The target was the N-acyltransferase YncA from Acetobacteraceae.

Target sequence: MADTASLLIRDATDADIPAIVEIVNHAIRNSTSMWETHETTIAARLEWLHSSQASGFPVLVAETPDGHVAGYSSWKTFRPFSGYRHTVEHSLYIAPAYKRRGIGSALLQALCDRAKTEGVHVMIAGITSTNIASRKLHERFGFQHGGLLPECGTKYGRWMDLLFLYRIMSVS

Starting minibinder sequence: NPWEEAFDRFMARVEEIAGGDEELVEQAYDMVVDEGAYVSDQLNEEETEQFFADALERTRAIAAAR

Predicted complex (target, then binder):
């Protein structure tokens, strides 16, 4: 509990990639939060980090006082056409060993703060519709219901629904 | 949804413990939605009950420290 108050939220570096890969691959193997079945590699995530940062998309990590990466968050453009350039879709993931109070909130807060600083107009979250905790967390941060897209994803032999939540950052 | 049902029971218990202390209720709420957002889809029903049992114990500890 109290040790999450000492988290450092910072931009990722290449040194963080092994930890990010472990977080991503754990989510791939064990959750419906990432609708992917092919595990990633260090090389792939190094390339992702460099491409993201070159495009102006932040990749933030939550670092514990012991120097461990407890989670990461990022965003990308919501869709590729130039009219979407002020709208981002974000994601956050927590390391399995660090299921502690405050890490998800700290990362989401930092990402929202960065979005305001960088002039992002809309943030969008796409979450698995059955993840009630994530819905409630985003609602606490001012996100509103954007829409439900039934059966547009699949994992574990089941169809899954995508829930979109959104926040207009300039209205607060 | 089993997580939402367990959440509702947890919050009812927190309201009883809090006895009108709205700050404690808010703190307990934030604790479980933050933690649950990134693990809840990895928990079976028994693990979900344990998640909220642990959260309730932590809520009582917070209440006692106030």
């Amino acid at each position: 509990m109290a040790d999450t108050a000492s988290l450092l939220i910072r931009d990722a570096t290449d040194a963080d990639i092994p930890a990010i890969v472990e977080i991503v691959n754990h989510a791939i193997r064990n959750s419906t939060s990432m609708w992917e079945t092919h595990e990633t590699t260090i090389a792939a995530r190094l390339e992702w980090l460099h491409s993201s940062q070159a495009s102006g998309f932040p990749v933030l990590v939550a670092e514990t006082p012991d120097g461990h990466v407890a989670g990461y968050s990022s965003w990308k453009t919501f869709r590729p056409f130039s009219g979407y350039r002020h709208t981002v879709e974000h994601s956050l993931y927590i390391a399995p060993a660090y299921k502690r109070r405050g890490i998800g909130s700290a990362l989401l807060q930092a990402l929202c703060d960065r979005a305001k600083t960088e002039g992002v107009h809309v943030m969008i979250a796409g979450i698995t519709s059955t993840n009630i905790a994530s819905r409630k967390l985003h609602e606490r941060f001012g996100f509103q219901h954007g829409g439900l897209l039934p059966e547009c994803g699949t994992k574990y032999g089941r169809w899954m629904d995508l829930l979109f939540l959104y926040r207009i950052m300039s209205v607060s | 949804n089993p997580w939402e049902e367990a959440f509702d029971r947890f919050m009812a218990r927190v309201e009883e413990i809090a006895g009108g202390d709205e700050e404690l209720v808010e703190q307990a709420y934030d604790m479980v939605v933050d933690e649950g957002a990134y693990v809840s889809d990895q928990l079976n029903e028994e693990e979900t009950e344990q998640f909220f049992a642990d959260a309730l114990e932590r809520t009582r500890a917070i209440a006692a420290a106030r």

All structures and outcomes here were computed rather than measured, and real binding may differ.

## Candidate 1: Gln27 to Arg, Asp34 to His

Both substitutions fell in the binder's second helix. Gln27 had no consistent partner, whereas Asp34 lay against target Gly102, Gly104 and Ser105, hydrogen bonding to the Gly104 and Ser105 backbone and the Ser105 side chain.

The candidate was predicted to bind far worse than the starting design, which remained the current lead. It could not be placed reliably on the target. A carboxylate suits the exposed backbone amides at the start of a helix, so losing Asp34 was the likelier cause.

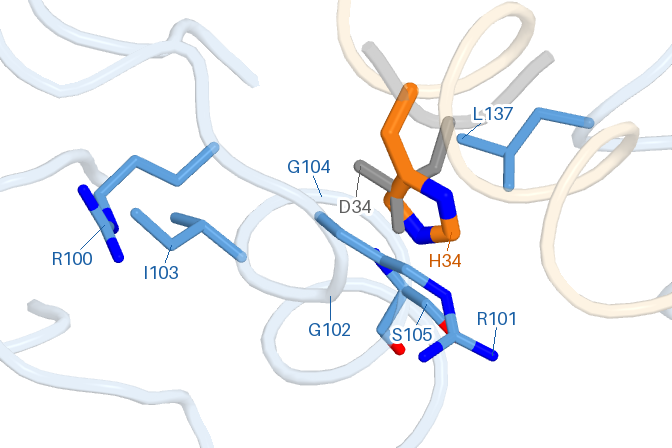
Binder Asp34 to His, with the old side chain in gray, the new one in orange, and target residues including Gly102, Gly104 and Ser105 in blue. Here and below, any dashes link polar atoms that lie close in one sampled model; only those that persist from model to model count as bonds in the text.

## Candidate 2: Met31 to Leu

Binder Met31, also in the second helix, rested against the target's Met1. Substituting leucine was expected to hurt, and methionine stayed.

Leu31 made no lasting contact, and binder Asp34 and Asp41 lost their packing against target Gly104 and Ser31, respectively. The shorter, branched side chain may have lacked the reach and altered how the helix sat.

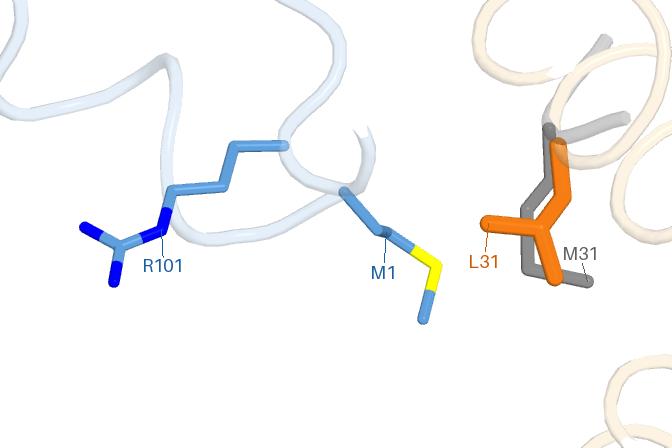
Binder Met31 to Leu, near target Met1 and Arg101.

## Candidate 3: Met11 to Lys

Lysine replaced Met11, a residue of the binder's first helix that did not regularly touch the target. By the model, this candidate was far less likely to bind than the current lead.

No dependable complex emerged, and the contacts did not explain why. If Met11 helped hold the binder's helices together, a charge there could have disturbed the fold.

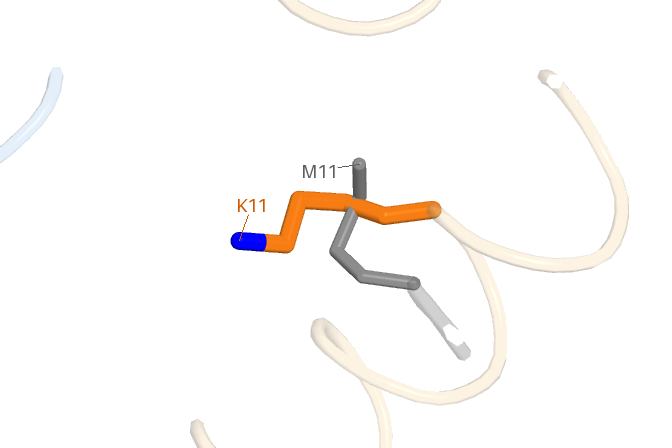
Binder Met11 to Lys, with no target residue near enough to draw.

## Candidate 4: Glu26 to Gln

Glu26, in the binder's second helix, leaned on target Arg140 and formed a salt bridge with it. Its neutral counterpart, glutamine, was computed to be unfavorable and was dropped.

Gln26 had no stable partner, although binder Asp30 now packed against Arg140. Farther away, binder Asp41 lost contacts with target Ser31 and the Thr32 backbone. Because glutamine is about the size of glutamate, the missing charge was the probable cause.

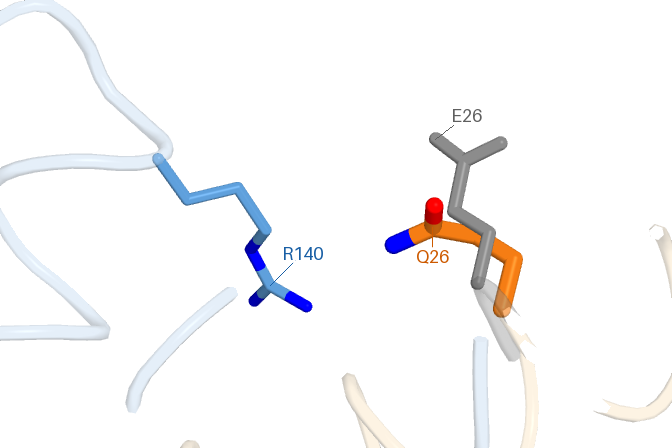
Binder Glu26 to Gln, beside target Arg140.

## Candidate 5: Asn1 to His, Tyr38 to Ser, Ile62 to Arg

Binder Asn1 hydrogen bonded to the target's Thr130 backbone and touched Ile132. Tyr38, in the loop after the binder's second helix, covered target Leu92 and Ile94, while Ile62 in the third helix had no regular partner.

Together the substitutions underperformed badly in silico, leaving the binding position uncertain. Removing the ring from a hydrophobic patch may have contributed, but its effect could not be separated from the others.

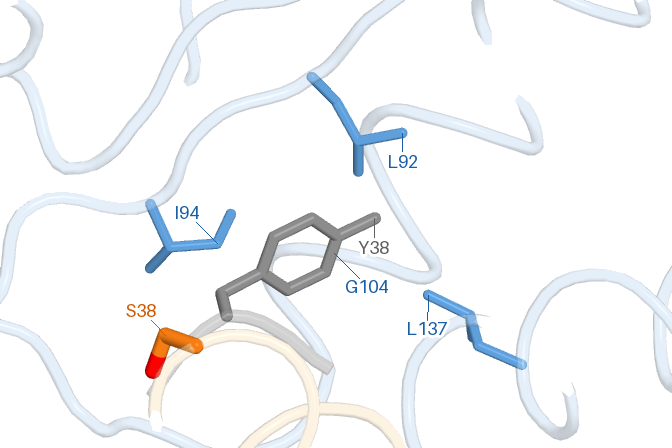
Binder Tyr38 to Ser, with target Leu92, Ile94, Gly104 and Leu137.

## Candidate 6: Glu26 to Asp

This substitution shortened binder Glu26, the salt bridge partner of target Arg140, by one methylene. The candidate was predicted to bind better and became the current lead.

Asp26 kept the salt bridge without packing against the arginine, and binder Asp34 stopped packing against target Gly104. Set beside the glutamine result, this suggested that charge mattered more than contact area at position 26. The shorter acid may also have had less flexibility to lose on pairing.

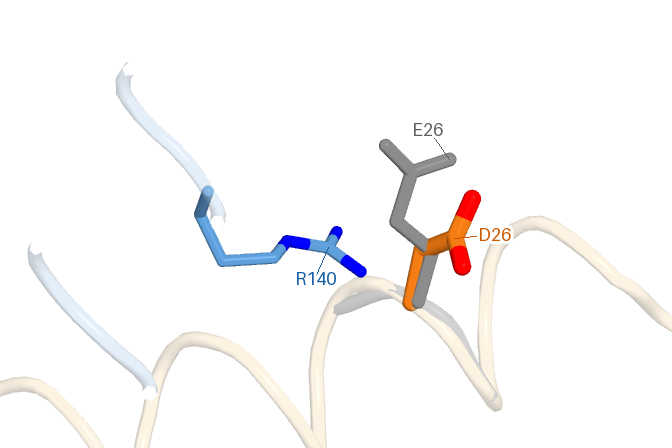
Binder Glu26 to Asp, beside target Arg140.

## Candidate 7: Asp34 to His, Gln42 to Asp, Phe51 to Met

In the current lead, Asp34 touched target Gly102 and hydrogen bonded to Ser105. The binder's loop residue Gln42 met target Asn30 and Ser31, and its third-helix Phe51 made no persistent contact.

The combination was computed to be strongly unfavorable and was discarded. There was no trustworthy complex to inspect, but the recurrence of His34 pointed again to the loss of the aspartate.

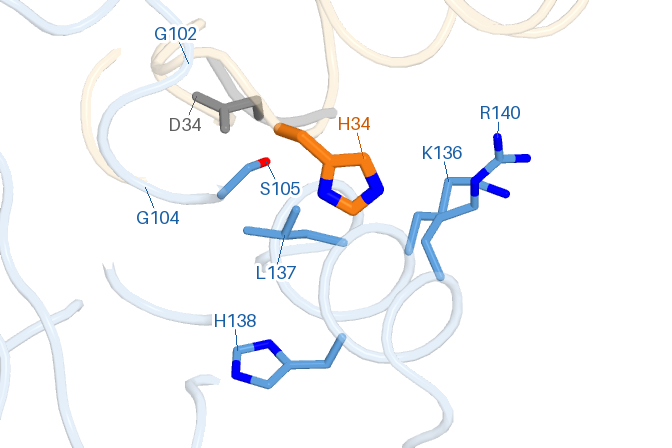
Binder Asp34 to His, overlaid on the earlier design's pose near target Gly102, Gly104 and Ser105.

## Candidate 8: Phe7 to Gln, Ala37 to Thr

Phe7, in the binder's first helix, lay along target Lys136. Ala37, at the end of the second, sat against target Ala133 and Ser134, with its backbone hydrogen bonded to Asn131.

The pair was expected to hurt severely, and the model found no convincing placement. Glutamine may have covered the lysine's aliphatic stem poorly, or the β-branched threonine may have strained the helix end.

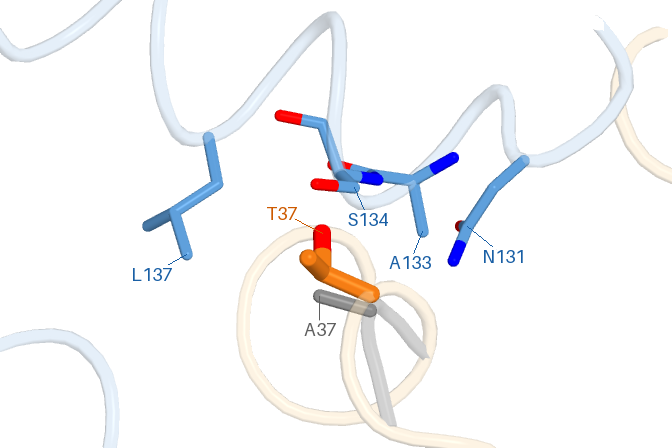
Binder Ala37 to Thr, overlaid on the earlier design's pose among target Asn131, Ala133, Ser134 and Leu137.

## Candidate 9: Asp26 to Lys, Val33 to Leu, Asp41 to Arg

Binder Asp26 paired with target Arg140, and Val33, farther along the same helix, touched target Lys136 and Leu137. Asp41, in the binder's loop, contacted target Ser31 and hydrogen bonded to Thr32 and Ser33.

This candidate was predicted to bind much worse, with no well-defined position on the target. Lys26 would have faced a like charge in Arg140, though the other charge reversal or the larger leucine could also have mattered.

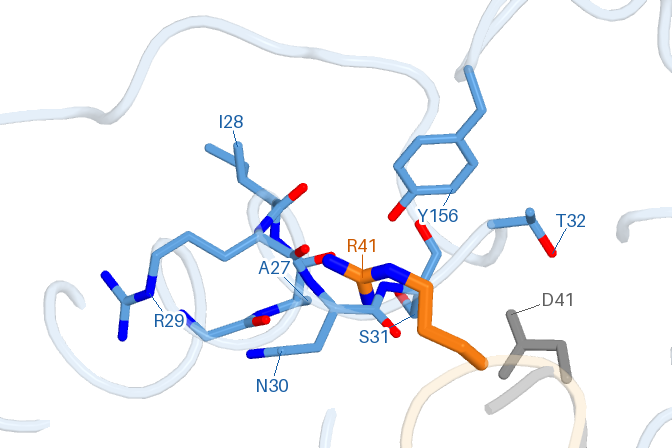
Binder Asp41 to Arg, overlaid on the earlier design's pose near target Asn30, Ser31, Thr32 and Tyr156.

## Candidate 10: Phe7 to Met, Asp54 to Thr

Binder Phe7 rested on target Lys136, while Asp54 in the third helix formed a salt bridge with target Arg100. Replacing both made the design far less likely to bind, by the model.

The new contacts could not be read with confidence. Threonine could not have kept the salt bridge, and a flexible methionine may have been a poor stand-in for the flat ring.

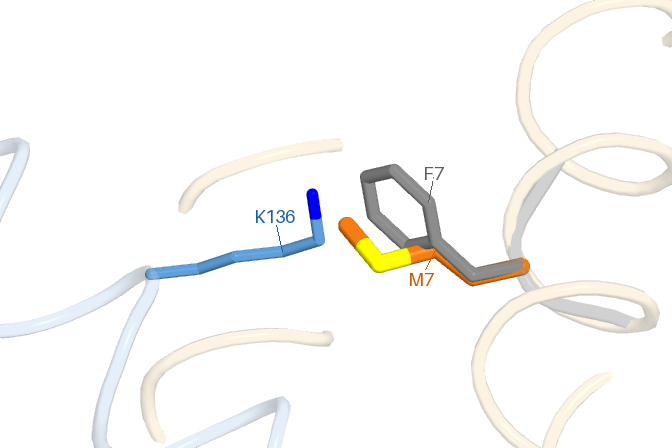
Binder Phe7 to Met, beside target Lys136.

## Candidate 11: Phe7 to Tyr, Gln42 to Asn

Here binder Phe7, against target Lys136, gained a hydroxyl, and binder Gln42, against target Asn30 and Ser31, was shortened. In silico, the candidate underperformed the current lead by a wide margin.

Tyr7 still met Lys136, and Asn42 kept Ser31 but lost Asn30. Binder Ala37 and Asp41 even gained packing against target Leu137 and Asn131, respectively. These modest shifts did not account for so large a drop.

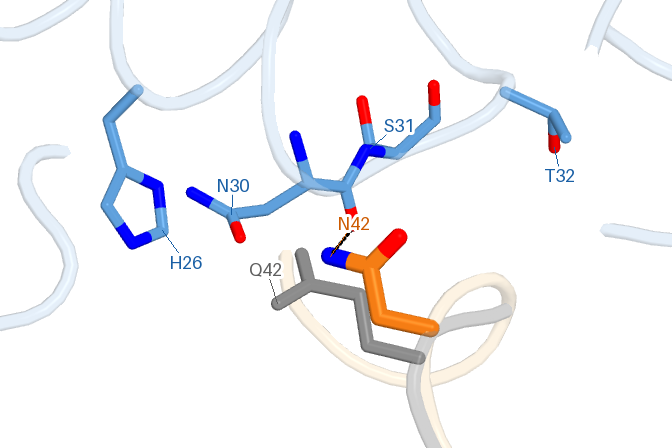
Binder Gln42 to Asn, with target His26, Asn30, Ser31 and Thr32.

## Candidate 12: Tyr38 to Val, Arg58 to His

In the current lead, Tyr38 spanned target Leu92, Ile94, Gly104 and Leu137. Arg58, in the binder's third helix, sat near the like charge of target Arg100. The substitutions were computed to be unfavorable and were not kept.

Val38 reached only Ile94, while His58 settled against Arg100. The lost hydrophobic coverage may have outweighed any relief from repulsion.

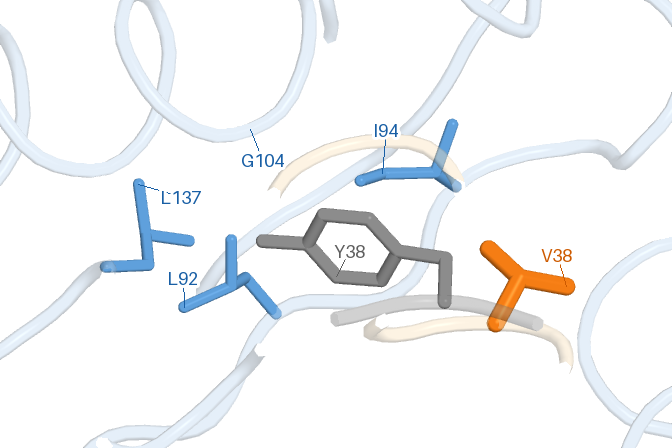
Binder Tyr38 to Val, with target Leu92, Ile94, Gly104 and Leu137.

## Candidate 13: Tyr38 to Gln, Gln42 to Asp

Both substitutions lay in the binder's loop, where Tyr38 covered the patch around target Leu92 and Ile94, and Gln42 touched target Asn30 and Ser31. The candidate outperformed the current lead in silico and replaced it, carrying Asp26 along.

Gln38 lay against target Ile94 and Lys99, while Asp42 kept Ser31 and hydrogen bonded to the Thr32 backbone. Binder Asp41 traded its bonds to the Thr32 and Ser33 backbone for bonds to target Thr130 and the Asn131 backbone. This rearranged polar network plausibly made up for the lost ring, though neither substitution was tested alone.

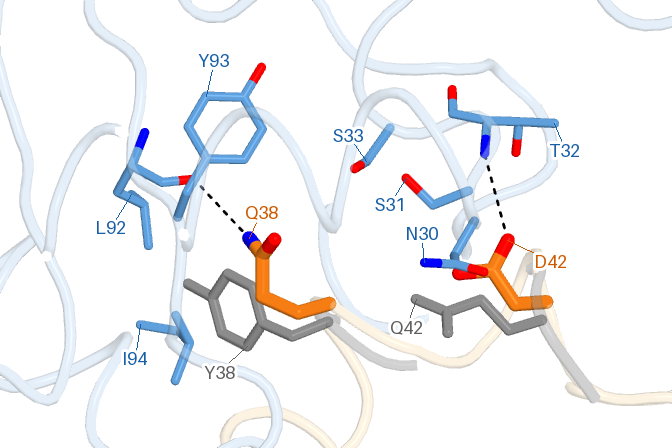
Binder Tyr38 to Gln and Gln42 to Asp, with target Asn30 through Ser33 and Leu92 through Ile94.

## Candidate 14: Phe7 to Asn, Asp34 to Thr, Asp54 to Ser

Binder Phe7 touched target Lys136, Asp34 engaged target Gly102 and Ser105, and Asp54 paired with target Arg100. Small, neutral polar residues at these positions were expected to hurt greatly.

No reliable binding arrangement was found. Stripping a ring and both carboxylates probably weakened several parts of the interface at once.

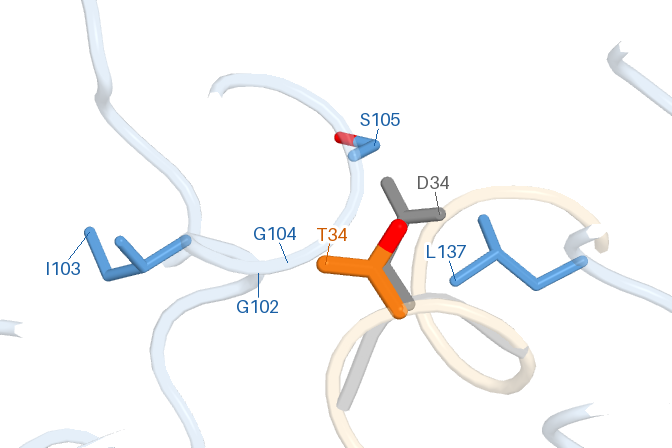
Binder Asp34 to Thr, overlaid on the earlier design's pose near target Gly102 through Ser105 and Leu137.

## Candidate 15: Val33 to Glu, Asp34 to Tyr, Asp42 to His

Binder Val33 sat against target Lys136 and Leu137, Asp34 against target Gly102 and Ser105, and Asp42 against target Ser31 and Thr32. The model rated this candidate much less likely to bind and could not settle on a complex.

Glu33 would have put a charge on a nonpolar surface, and Tyr34 a bulky ring against the target's backbone. Either could have been costly, as could removing the acid at position 42.

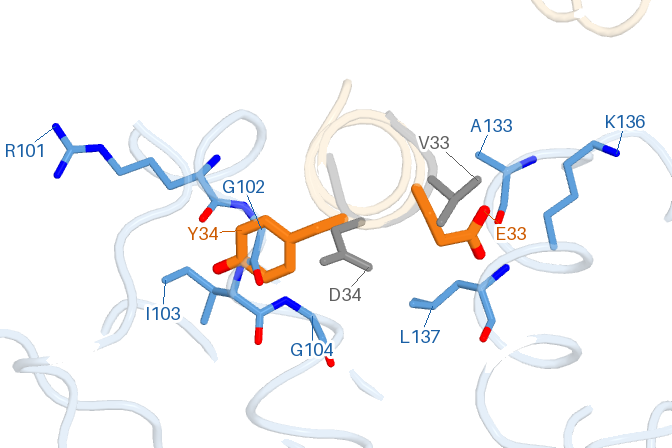
Binder Val33 to Glu and Asp34 to Tyr, overlaid on the earlier design's pose near target Gly102, Gly104, Lys136 and Leu137.

## Candidate 16: Asn1 to Ala, Asp34 to Ser, Gln38 to Leu

Binder Asn1 contacted target Thr130 and Ile132, Asp34 touched target Gly102 and hydrogen bonded to Ser105, and Gln38 met target Ile94 and Lys99. Predicted binding was far worse than for the current lead.

Ala1 lost hold of the target, and Ser34 touched Gly102 and Ser105 without the hydrogen bond. Leu38 covered target Leu92 and Ile94, while binder Asp30 and Glu35 picked up target Ser105 and Lys99, respectively. Those gains apparently fell short of replacing the lost polar contacts.

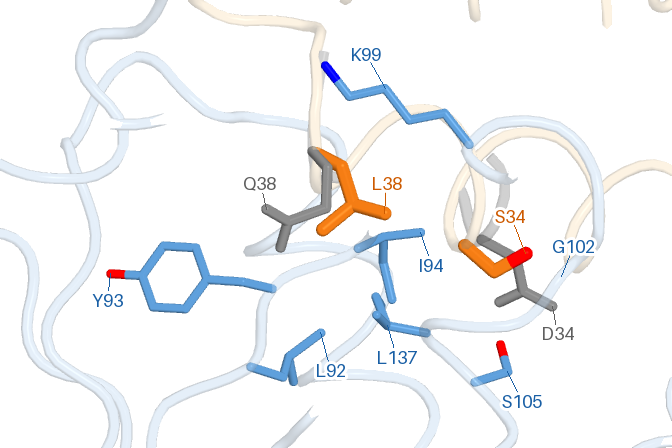
Binder Asp34 to Ser and Gln38 to Leu, with target residues including Leu92, Ile94, Lys99, Gly102 and Ser105.

## Candidate 17: Ile62 to Arg

Arginine replaced Ile62, which sat in the binder's third helix without a regular target partner. The substitution was computed to be roughly neutral, and the current lead kept its isoleucine.

Arg62 only grazed target Met1, and binder Asp34 added packing against target Ser105. The position seemed peripheral, which suggested that the other substitutions had caused the drop in candidate 5.

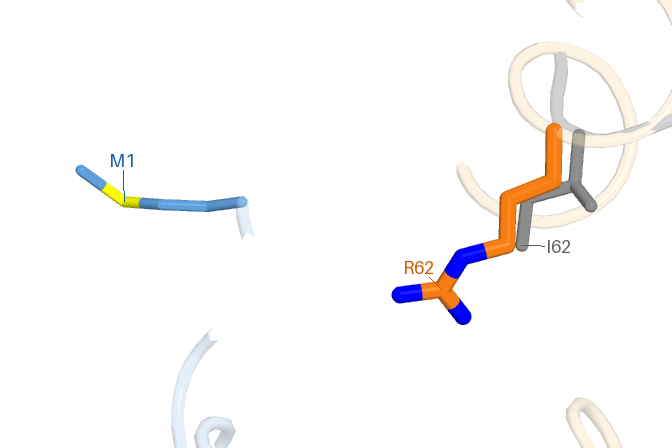
Binder Ile62 to Arg, near target Met1.

## Candidate 18: Gln27 to Arg, Ala37 to Phe, Asp41 to Ser

Binder Gln27 had no consistent contact. Ala37 touched target Ala133 and Ser134 and bonded through its backbone to Asn131, while Asp41 hydrogen bonded to target Thr32, Thr130 and Asn131. The candidate was predicted to bind better, and all three substitutions were kept.

Phe37 retained the alanine's contacts and extended to target Leu92, Ile94, Gly104 and Leu137, the patch Tyr38 had once covered. Ser41 still bonded to Thr32 and touched Thr130 and Asn131, while Arg27 merely brushed target Met1. Binder Asp34 gained a hydrogen bond to the target backbone at Gly102, as did Ser40 at Ile132 and Ala133. Binder Gln38 and Val39 lost their packing against target Ile94 and Lys99, respectively. Filling the hydrophobic patch was the most plausible source of the gain, although no candidate isolated Phe37.

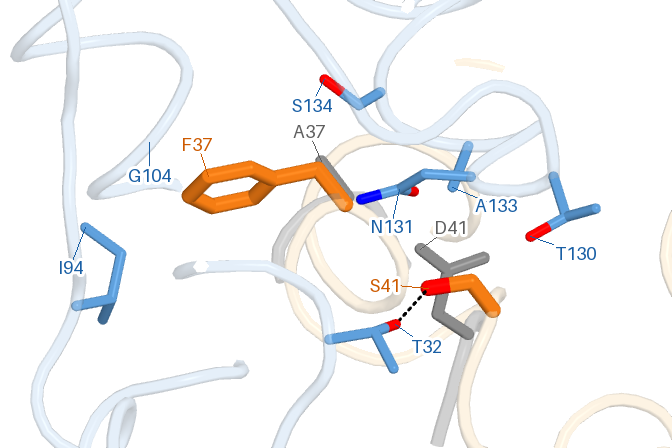
Binder Ala37 to Phe and Asp41 to Ser, with target Thr32, Ile94, Gly104, Thr130, Asn131, Ala133 and Ser134.

## What the predictions favored

Candidate 18 was the best design overall and was predicted to bind far better than the start. It carried Glu26 to Asp, Gln27 to Arg, Ala37 to Phe, Tyr38 to Gln, Asp41 to Ser and Gln42 to Asp, and its interface was modelled with confidence.

Final sequence: NPWEEAFDRFMARVEEIAGGDEELVDRAYDMVVDEGFQVSSDLNEEETEQFFADALERTRAIAAAR

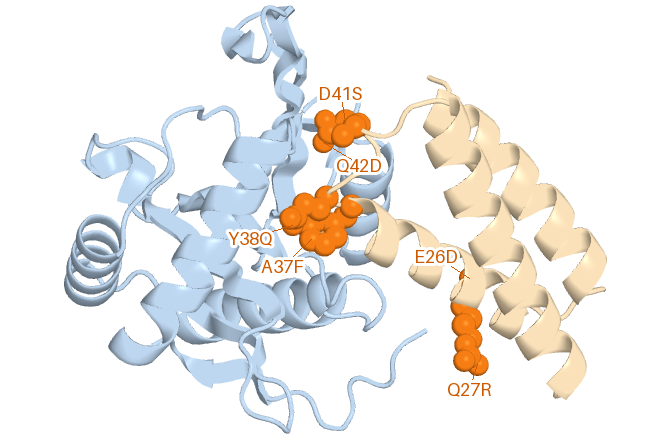
The whole final complex, with the target in pale blue, the binder in pale orange, and side chains that differ from the start as orange spheres.

The predictions favored an interface built around the binder's second helix and the loop after it. On that helix they preferred an acid at position 26, ideally aspartate, joining Asp30 at target Arg140. They also favored Asp34, hydrogen bonded to target Gly102, Gly104 and Ser105. Every candidate that replaced it was predicted to bind far worse, though each carried other substitutions too. The target's hydrophobic patch of Leu92, Ile94 and Leu137 appeared to suit an aromatic ring, supplied in the best design by Phe37, with Val33 alongside.

In the binder's loop, the favored side chains were polar: Gln38 by the target's Ile94 backbone, Ser40 by target Asn131, and Ser41 and Asp42 by target Thr32. On the flanks, binder Trp3 and Phe7 covered target Ile132, Ala133 and Lys136, Glu4 paired with target Arg135 and Lys136, and Asp54 paired with target Arg100.

Single substitutions argued against neutralizing binder position 26, putting leucine at 31 or putting lysine at 11. The combined substitutions argued, less directly, against disturbing Asp34, Phe7 or Asp54.